The target was CyaY, an iron-sulfur cluster assembly protein from an Oceanospirillaceae bacterium. The site spanned a face of its β-sheet, an adjoining loop and a helix.

Target sequence: MNEAQYHAQLDELMVELEEILDEAETDLDFVTSGGLMTITCESGVQLIVSRQAPLLQLWLASPAGGMRFVFDNEASVWQQDDEQAASFGAVIGQILAQFAGEELDCMSLDAID

Starting antibody Fv: VH: QVQLVQSGAEVKKPGSSVKVSCKASGGTIRNYILSWVRQAPGQGLEWMGWIIPIFGLINYAQKFQGRVIITADESSNTAYMELNSLKSEDTAVYYCAKFGFDIADSNKPFYNEYSAIWGQGTMVTVSS VL: DIVLTQTPLSLPVSLGDQASISCRSSQSLDLLFGGIQLHWYLQKPGQSPKLLIYKASNRASGVPDRFSGSGSGTDFTLKISRVEAEDLGVYFCSQDLFLGPITFGAGTKLELK

Modelled complex:
């Protein structure tokens, strides 16, 4: 994956994520600027979704810690680069359930063309 | 190996401001979650705020919102905390502290990593 | 905000005694990812706090094995199997959720009878 493909994939992922957040029942605010999305829950807890283009990675920072995702070309999904290989959609869905108290279906983030 | 060294003690008049510095060595403040915590004499620990320089993010405790300014200078590897409109109840030791994990330095999972490095503290006395 | 309640506030001991300190959180500190976000510090007279136990039960580097931490959810305990003179001081529990406020317990002073 080259940098242009990287940005194209993340542009689509971020649009889909914004749509999921806009449809949430709880009050989830988000701001996107310069490749960084900050999500603010009703409690005031914040999550960060960040591009790391020099590494071709997607980062999620949360109270659970920092998590790094690489694109799996064969599965067409952003996966953690550790032994668990959990998808971005699965991880952010679980984190939003913990911190926003709402089960959001984030599986569409794992199916970005 | 990571050390945080703070500026020296200060005596201030009510209504003035104080700016405490926190210089890191053995690591890079750009990658830290760097907090300021104060402790009044004989009292517990009170979190004032943190800065995450790599993300350009700052969070202040509600009690200090509008009076505290936290900054970082990556070129000198130094963070600063400025507290304005000082009152006698602001007399305390002020700590900088690096908590948690380093944001930028690892492709490893963060699930079990945690560290806490504290500066030596800076006594600020507010008296007339 | 998450409130941490420590008991007792003062714990008089003789050297060689076993000591036990409790910390209760106003809400669960268990994360699905990132573990339990409860930490213990010792502050000796005239010194900065030092990390003893992180994520409820993990000893920080250089901490003697007479220190142990346990608990989950909202109830946590720090134990010292045999108190030594160097263990005297004030013990704090702390919660540290990423991007949220950090809070501390009021402290437990471990002191000689």
């Amino acid at each position: 994956m080259n940098e242009a493909q990287y940005h194209a994939q993340l542009d689509e992922l971020m649009v889909e994520l914004e749509e999921i957040l806009d449809e949430a029942e709880t009050d989830l605010d988000f701001v996107t600027s310069g490749g960084l999305m900050t999500i603010t829950c009703e409690s005031g807890v914040q999550l960060i979704v960040s591009r790391q283009a020099p590494l071709l990675q997607l980062w999620l920072a949360s109270p659970a810690g920092g998590m790094r995702f690489v694109f799996d070309n064969e599965a067409s999904v952003w996966q953690q680069d550790d032994e668990q290989a959990a998808s971005f959609g699965a991880v952010i869905g679980q984190i939003l359930a913990q911190f926003a108290g709402e089960e959001l279906d984030c599986m569409s983030l794992d199916a970005i063309d | 190996q990571v050390q945080l060294v703070q500026s020296g003690a200060e005596v201030k008049k009510p209504g003035s401001s104080v700016k405490v510095s926190c210089k890191a060595s053995g690591g890079t403040i750009r990658n830290y979650i760097l907090s300021w915590v104060r402790q009044a004499p004989g009292q517990g620990l009170e979190w004032m705020g943190w800065i995450i320089p790599i993300f350009g993010l700052i969070n202040y405790a509600q009690k200090f919102q509008g009076r505290v300014i936290i900054t970082a200078d990556e070129s000198s590897n130094t963070a600063y905390m400025e507290l304005n409109s000082l009152k006698s109840e602001d007399t305390a030791v002020y700590y900088c502290a690096k908590f948690g994990f380093d944001i930028a330095d690892s492709n490893k999972p963060f699930y079990n990593e945690y560290s806490a490095i504290w500066g030596q503290g800076t006594m600020v006395t507010v008296s007339s | 905000d998450i409130v941490l309640t420590q008991t007792p506030l003062s714990l008089p001991v003789s050297l060689g005694d076993q000591a036990s300190i409790s910390c209760r959180s106003s809400q669960s500190l268990d994360l699905l990812f990132g573990g339990i976000q409860l930490h213990w510090y010792l502050q000796k007279p005239g010194q900065s706090p030092k990390l003893l136990i992180y994520k409820a039960s993990n000893r920080a580097s250089g901490v003697p094995d007479r220190f142990s931490g346990s608990g989950s959810g909202t109830d946590f305990t720090l134990k010292i199997s045999r108190v030594e003179a160097e263990d005297l001081g004030v013990y704090f529990c702390s919660q540290d959720l990423f991007l949220g406020p950090i809070t501390f317990g009021a402290g437990t002073k471990l002191e000689l009878k």

Numbering runs sequentially along each chain. Antibody residues are marked heavy or light, and unmarked residues belong to the target. Every structure and effect described here was computed, and none was confirmed by experiment.

At the start, heavy CDR-H2 lay on the sheet around Ile48, while CDR-H3 reached Trp59 and the stretch from Gly65 to Arg68. Light CDR-L3 met the sheet and Pro63 in the loop, and CDR-L1 bridged that loop and the helix bearing Gln94, Ile95 and Gln98.

The first mutant combined heavy Ile103Tyr and heavy Phe110Asn. The isoleucine had rested on Trp59, and the phenylalanine on Gly66 and Arg68. If these edits were applied, the prediction ran, binding would go down. No reliable pose emerged, so a crowding tyrosine could not be distinguished from an ill-suited asparagine, and the starting design remained the running best.

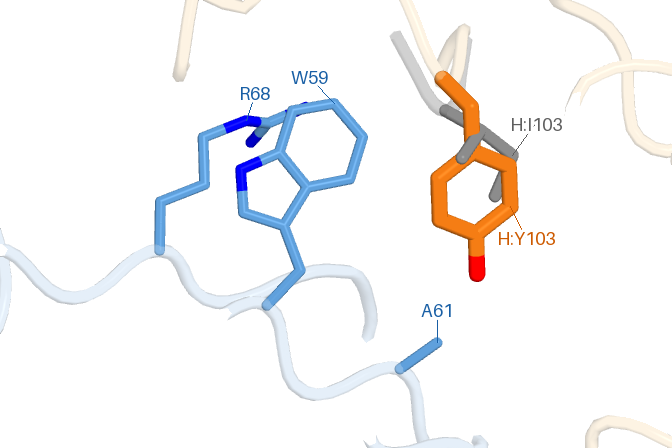
Heavy Ile103Tyr near Trp59, Ala61 and Arg68, with the old side chain gray, the new one orange and target residues blue. Here and below, any dashes link polar atoms that lie close in one sampled model; the text goes by what most predictions agree on, which may be fewer bonds.

Heavy Phe110Gly removed the ring lying against Gly66 and Arg68, while light Phe98Leu replaced one spanning Ala61, Ser62 and Pro63. Given these edits, predicted binding rose, and the mutant became the running best. The glycine made no lasting contact, and the leucine kept only Pro63. Neighbouring light Leu99, however, traded Leu47 for Ala61, Ser62 and a backbone-to-backbone hydrogen bond with Gln46. The smaller residue at light 98 may have let CDR-L3 settle closer, though neither edit was tested alone.

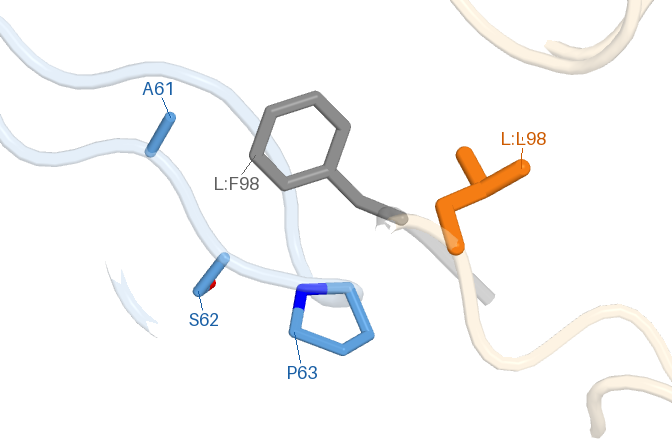
Light Phe98Leu beside Ala61, Ser62 and Pro63.

Heavy Phe55Gly, heavy Pro109Ser, light Phe33Tyr and light Leu99Ala came together. Heavy Phe55 had covered Ile48, Ser50, Trp59 and Ala61, and heavy Pro109 had grazed Gly66 and Arg68. Light Phe33 had leaned on Gln94 and Ile95, and light Leu99 on Gln46, Ile48, Ala61 and Ser62. Modelled with the target, this mutant seemed a much weaker binder and was set aside. Its placement was uncertain, but shrinking both residues over Ile48 and Ala61 plausibly uncovered a hydrophobic patch.

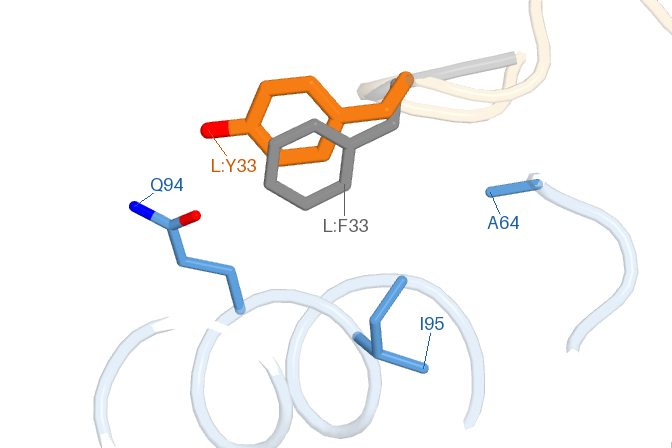
Light Phe33Tyr, laid onto the earlier pose, with Ala64, Gln94 and Ile95.

In CDR-L3, light Leu97Phe changed a residue touching Pro63, and light Gly100Asn one at the fringe of Gly44 and Val45. With this pair applied, binding was expected to fall, and the running best stood. The complex could not be modelled with confidence. Both edits added bulk, which the loop may have accommodated poorly.

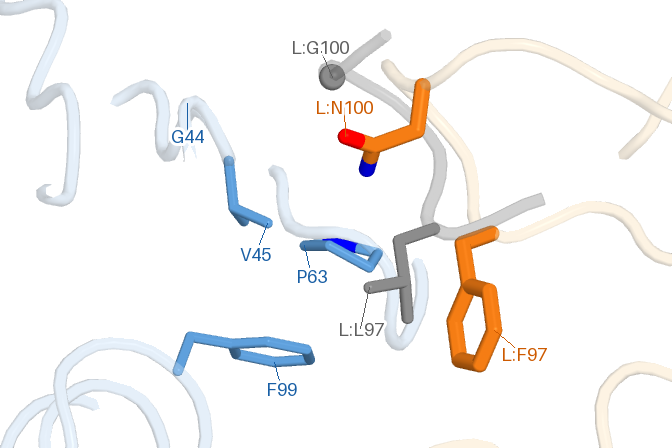
Light Leu97Phe and light Gly100Asn with Gly44, Val45, Pro63 and Phe99.

Another mutant carried heavy Phe55Tyr, heavy Leu57Ile, light Asp30Ser and light Gly100Thr. The two heavy residues had shared Ile48, with the leucine also reaching Leu36. Light Asp30 had formed a backbone hydrogen bond to Gln98, and light Gly100 had skirted Gly44 and Val45. Computed binding dropped sharply, and the mutant was discarded without a dependable pose. A hydroxyl at heavy 55 could be costly to bury against the sheet, although the other edits might equally have been responsible.

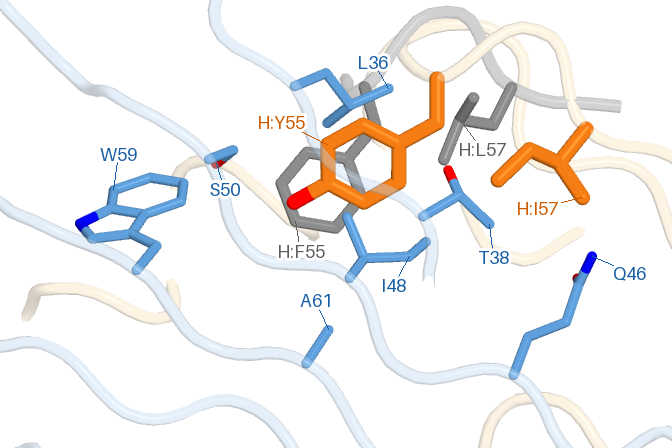
Heavy Phe55Tyr and heavy Leu57Ile over Leu36, Thr38, Gln46, Ile48, Ser50, Trp59 and Ala61.

Light Leu31Lys altered the contact with Pro63, Ala64 and Phe99, and light Leu99Asn the one around Ile48 and Ala61. In the model this mutant appeared a far weaker binder, and it was not kept. No convincing arrangement was found. Charged or polar groups on such nonpolar surfaces would probably shed water without gaining partners.

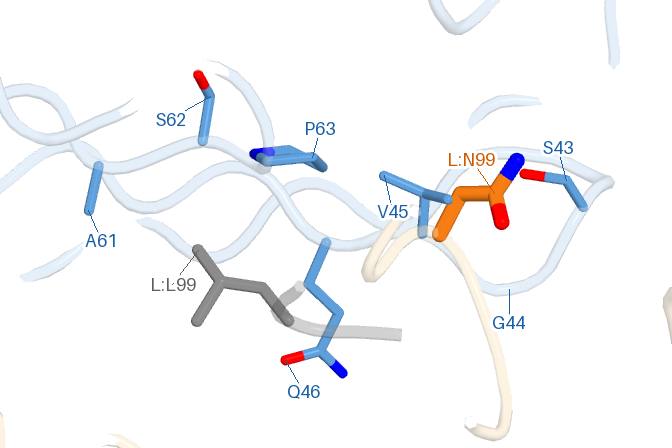
Light Leu99Asn, laid onto the earlier pose, near Ser43 to Gln46 and Ala61 to Pro63.

Light Leu99Asn was then paired with heavy Ile52Met, at a position that had only brushed Ile48. If both were introduced, binding was predicted to go down, so the running best was unchanged. The pose was again unresolved. The loss was milder than in the preceding mutant, suggesting that lysine at light 31 was the more harmful companion edit.

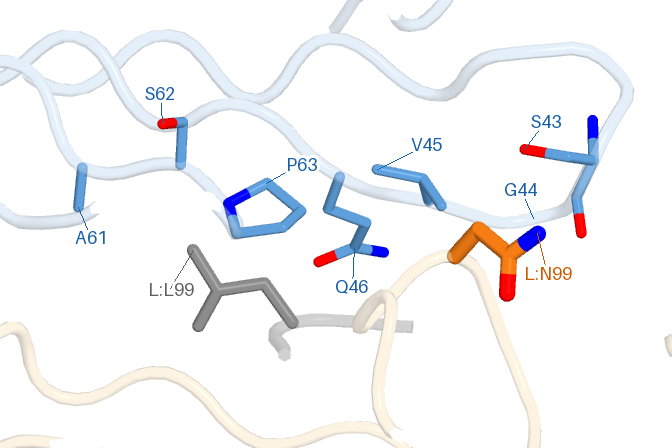
Light Leu99Asn, superimposed on the earlier pose, with Ser43 to Gln46 and Ala61 to Pro63.

Light Leu32Arg replaced a residue that lay against Gln94 and made a backbone hydrogen bond to Gln98, while light Leu97Trp replaced a neighbour of Pro63. Given these edits, modelled binding fell steeply, and neither was retained. With no trustworthy structure, the cause stayed open, but the long cation and the broad indole may each have fitted poorly where a leucine had sat.

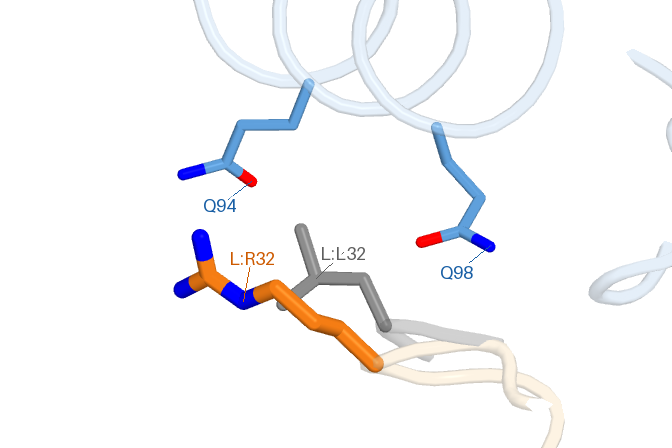
Light Leu32Arg, laid onto the earlier pose, beside Gln94 and Gln98.

Heavy Asn107Asp placed an acid at a position marginally in contact with Arg68, and light Phe33Leu removed the ring against Gln94 and Ile95. The modelled mutant was seemingly a weaker binder and was passed over. Its orientation was too uncertain to show a salt bridge, and any such attraction may have been outweighed by reduced coverage of the helix.

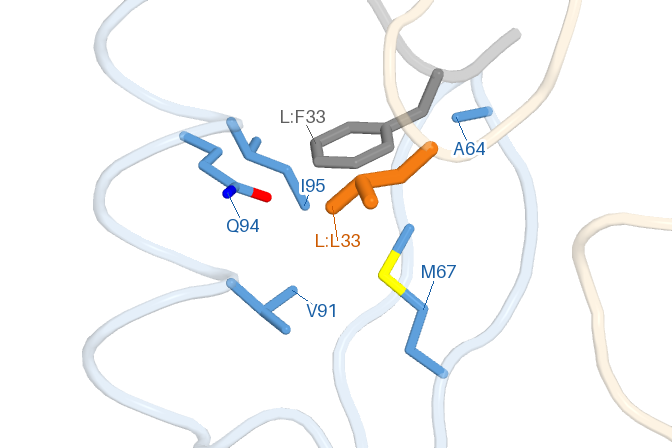
Light Phe33Leu among Ala64, Met67, Val91, Gln94 and Ile95.

Light Phe33Leu recurred with light Leu99Met, changing both the helix contact and the residue over Ile48 and Ala61. With these applied, binding was forecast to decline, and the running best held. No firm pose resulted. The shared edit cast suspicion on leucine at light 33, though flexible methionine might also have filled its place less well.

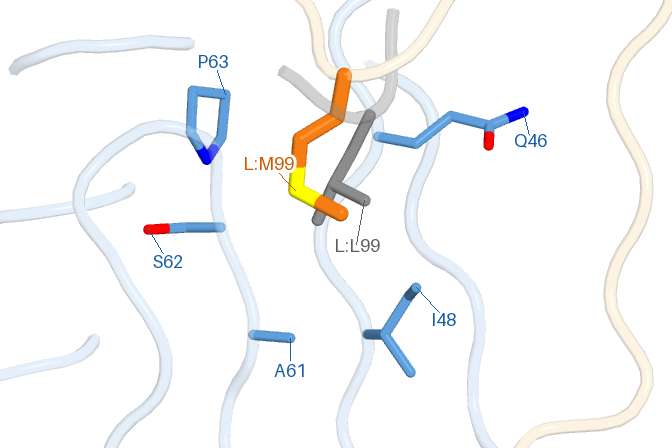
Light Leu99Met with Gln46, Ile48, Ala61, Ser62 and Pro63.

Heavy Trp50Tyr, heavy Ala104Tyr, heavy Pro109Thr and light Gly34Tyr all altered the rim. The old residues had made glancing contact with, respectively, Gln46, Trp59, the Gly66 and Arg68 pair, and Ala64. Predicted binding dropped greatly, and the edits were abandoned. No contacts could be assigned, but putting large rings in small spaces while removing a proline and a glycine could have distorted the loops.

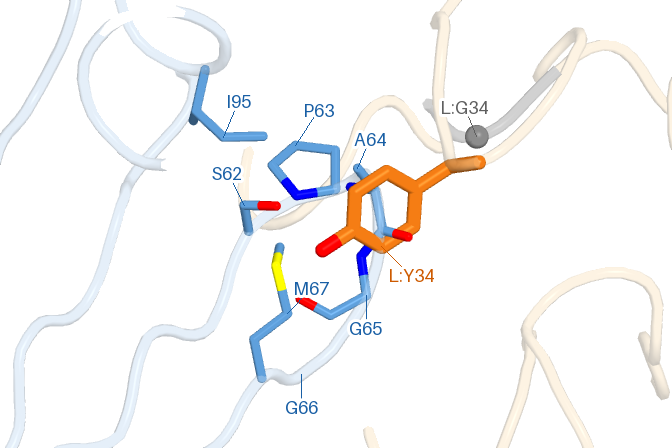
Light Gly34Tyr, laid onto the earlier pose, near Ser62 to Met67 and Ile95.

Heavy Trp50Leu was combined with light Leu31Met, light Leu97Val and light Pro101Ser. The tryptophan had bordered Gln46, both leucines had met Pro63, light Leu31 had also reached Ala64 and Phe99, and the proline had touched Gly44. In the modelled complex this mutant looked much weaker, and it was dropped. It could not be placed securely. Keeping the residues around Pro63 hydrophobic did not suffice here, perhaps because their shape or the loops' support had changed.

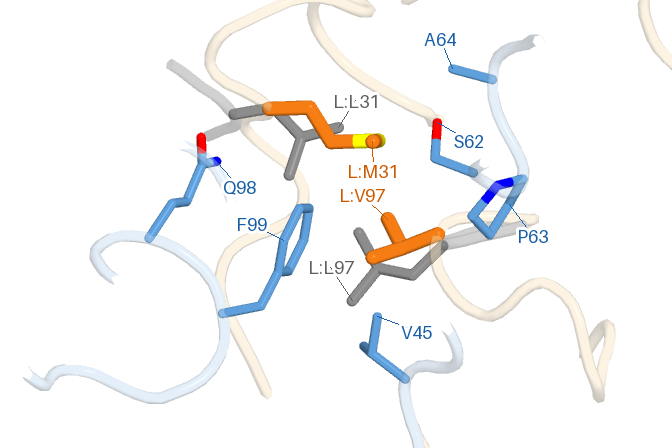
Light Leu31Met and light Leu97Val with Val45, Ser62, Pro63, Ala64, Gln98 and Phe99.

Heavy Ile52Asp, heavy Phe101Gly, heavy Tyr111Trp and light Leu99Phe formed another mutant. Heavy Ile52 and heavy Tyr111 had lightly touched Ile48 and Ala64, respectively, while heavy Phe101 had covered Gly65 and Gly66, and light Leu99 had sat over Ile48 and Ala61. If all were applied, computed binding would go far down, so none was adopted. The pose was indeterminate. A charge near Ile48, a lost ring over the glycines and crowding at light 99 were all possible causes.

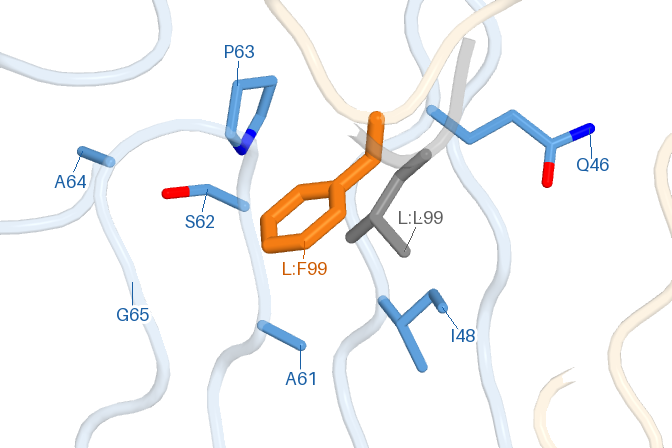
Light Leu99Phe, laid onto the earlier pose, with Gln46, Ile48 and Ala61 to Gly65.

Heavy Tyr111Trp was next joined with light Gly100Thr, at positions that had only skimmed Ala64 and the Gly44 and Val45 pair, respectively. Given these edits, predicted binding rose, making this the running best. The tryptophan lay on Gly66 and Met67, the threonine met Pro63, and light Leu98 gained Ala61. Broader coverage of the target's loop apparently outweighed the lost hydrogen bonds from light Asp30 and light Leu99, and the parting of heavy Leu57 from Leu36. Each edit had appeared in a much poorer mutant, showing how companions can mask a useful or harmless change.

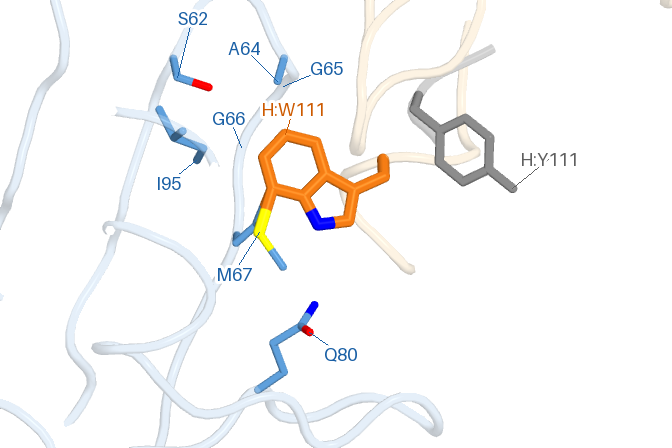
Heavy Tyr111Trp with Ser62, Ala64 to Met67, Gln80 and Ile95.

Heavy Asp105Gln and light Leu97Met changed residues now at the edges of Arg68 and Pro63, respectively. Modelled in complex, the mutant seemed a weaker binder and was not carried forward. Both new residues stayed peripheral. Light Leu99 regained Ser62, but heavy Trp111 lost Gly66 and light Leu98 lost Ala61. Small loop shifts, or the removal of a negative charge near Arg68, may explain the decline.

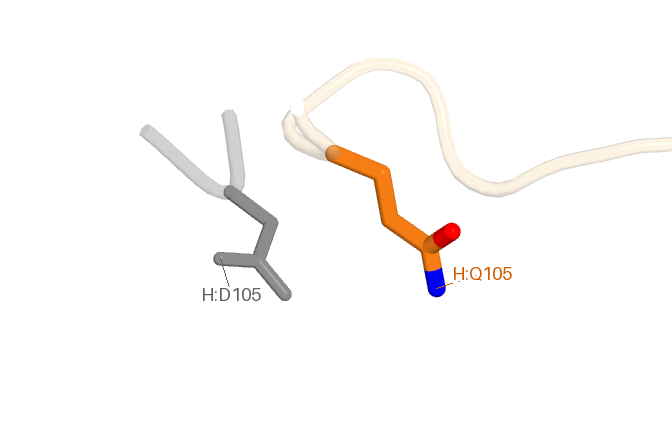
Heavy Asp105Gln, with no target residue close enough to be drawn.

Heavy Leu57Lys, heavy Ile103Leu, heavy Gly110Phe and light Gly35Asn were introduced together. The leucine had rested on Ile48 and the isoleucine on Trp59, while heavy Gly110 had scarcely reached Arg68 and light Gly35 had lacked a steady partner. With these applied, binding was predicted to go up markedly, and the mutant became the running best.

The lysine kept Ile48 and hydrogen-bonded to Thr38, as suits a hydrocarbon stem with a polar tip. Heavy Leu103 kept Trp59 and added a backbone hydrogen bond to Arg68, and light Asn35 bonded to the backbone of Ala64. The restored phenylalanine now met Met67, so its earlier removal need not have been helpful in itself. Elsewhere, heavy Phe55 gained contact with Trp59, heavy Pro109 with Asp82, and light Leu31 with Pro63. Adding hydrogen bonds while preserving nonpolar contact probably drove the gain, though no edit could be credited individually.

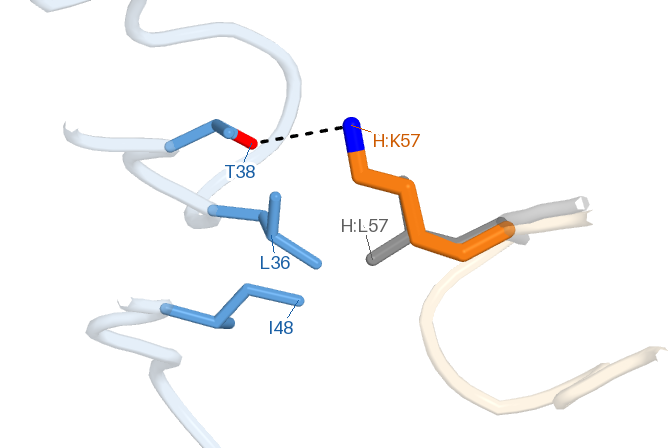
Heavy Leu57Lys with Leu36, Thr38 and Ile48.

Heavy Trp111Ser removed the ring over Gly65, Gly66 and Arg68, and light Asn35Lys replaced the hydrogen-bond partner of Ala64. Given these edits, computed binding dropped, and the running best stayed. The serine made no persistent contact, and the lysine only skimmed Ala64 to Met67. Heavy Phe110 picked up Gly66 and Arg68, but heavy Phe55 lost Ser50 and heavy Pro109 lost Asp82. That rearrangement seemingly could not replace the indole and the hydrogen bond.

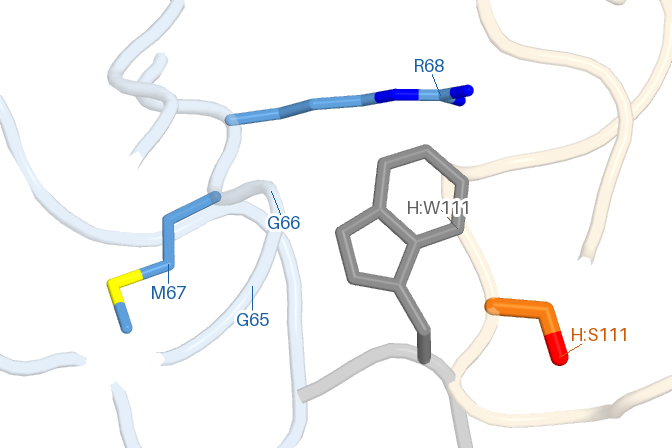
Heavy Trp111Ser with Gly65, Gly66, Met67 and Arg68.

The best design overall was thus the mutant carrying heavy Leu57Lys, Ile103Leu and Tyr111Trp with light Gly35Asn, Phe98Leu and Gly100Thr, and with heavy Phe110 restored. It had a confidently modelled interface and was predicted to bind far better than the start.

Final sequence: VH: QVQLVQSGAEVKKPGSSVKVSCKASGGTIRNYILSWVRQAPGQGLEWMGWIIPIFGKINYAQKFQGRVIITADESSNTAYMELNSLKSEDTAVYYCAKFGFDLADSNKPFWNEYSAIWGQGTMVTVSS VL: DIVLTQTPLSLPVSLGDQASISCRSSQSLDLLFGNIQLHWYLQKPGQSPKLLIYKASNRASGVPDRFSGSGSGTDFTLKISRVEAEDLGVYFCSQDLLLTPITFGAGTKLELK

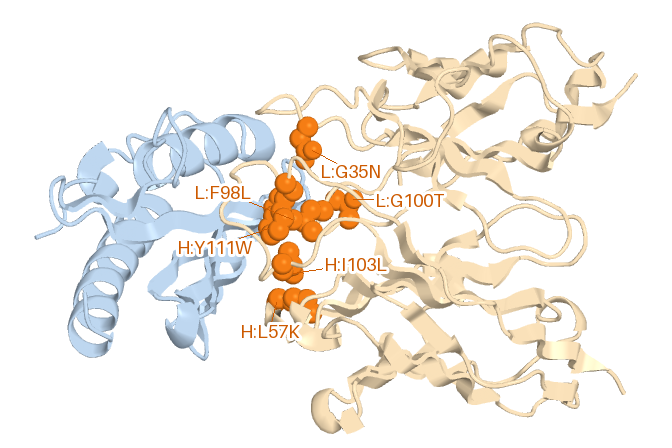
The final complex, with the target pale blue, the binder pale orange and side chains that differ from the start as orange spheres.

The predictions favored close nonpolar coverage of the sheet, loop and helix. On the sheet, this meant phenylalanine at heavy 55 and leucine at light 99 over Ile48 and Ala61, with leucine at heavy 103 on Trp59. Around Pro63 to Arg68, they favored leucines at light 31, 97 and 98, threonine at light 100, and aromatic rings at heavy 110 and 111. The helix was best served by light Leu32 and light Phe33. Polar side chains fitted where they found partners, as heavy Lys57 did with Thr38 and light Asn35 with the Ala64 backbone. Because edits came in groups, these preferences remained inferences, but the predictions argued against polar or charged residues at light 31, 32 and 99, against shrinking the contacting rings at heavy 55, heavy 111 and light 33, and against even conservative replacement of light Leu97 or light Leu99.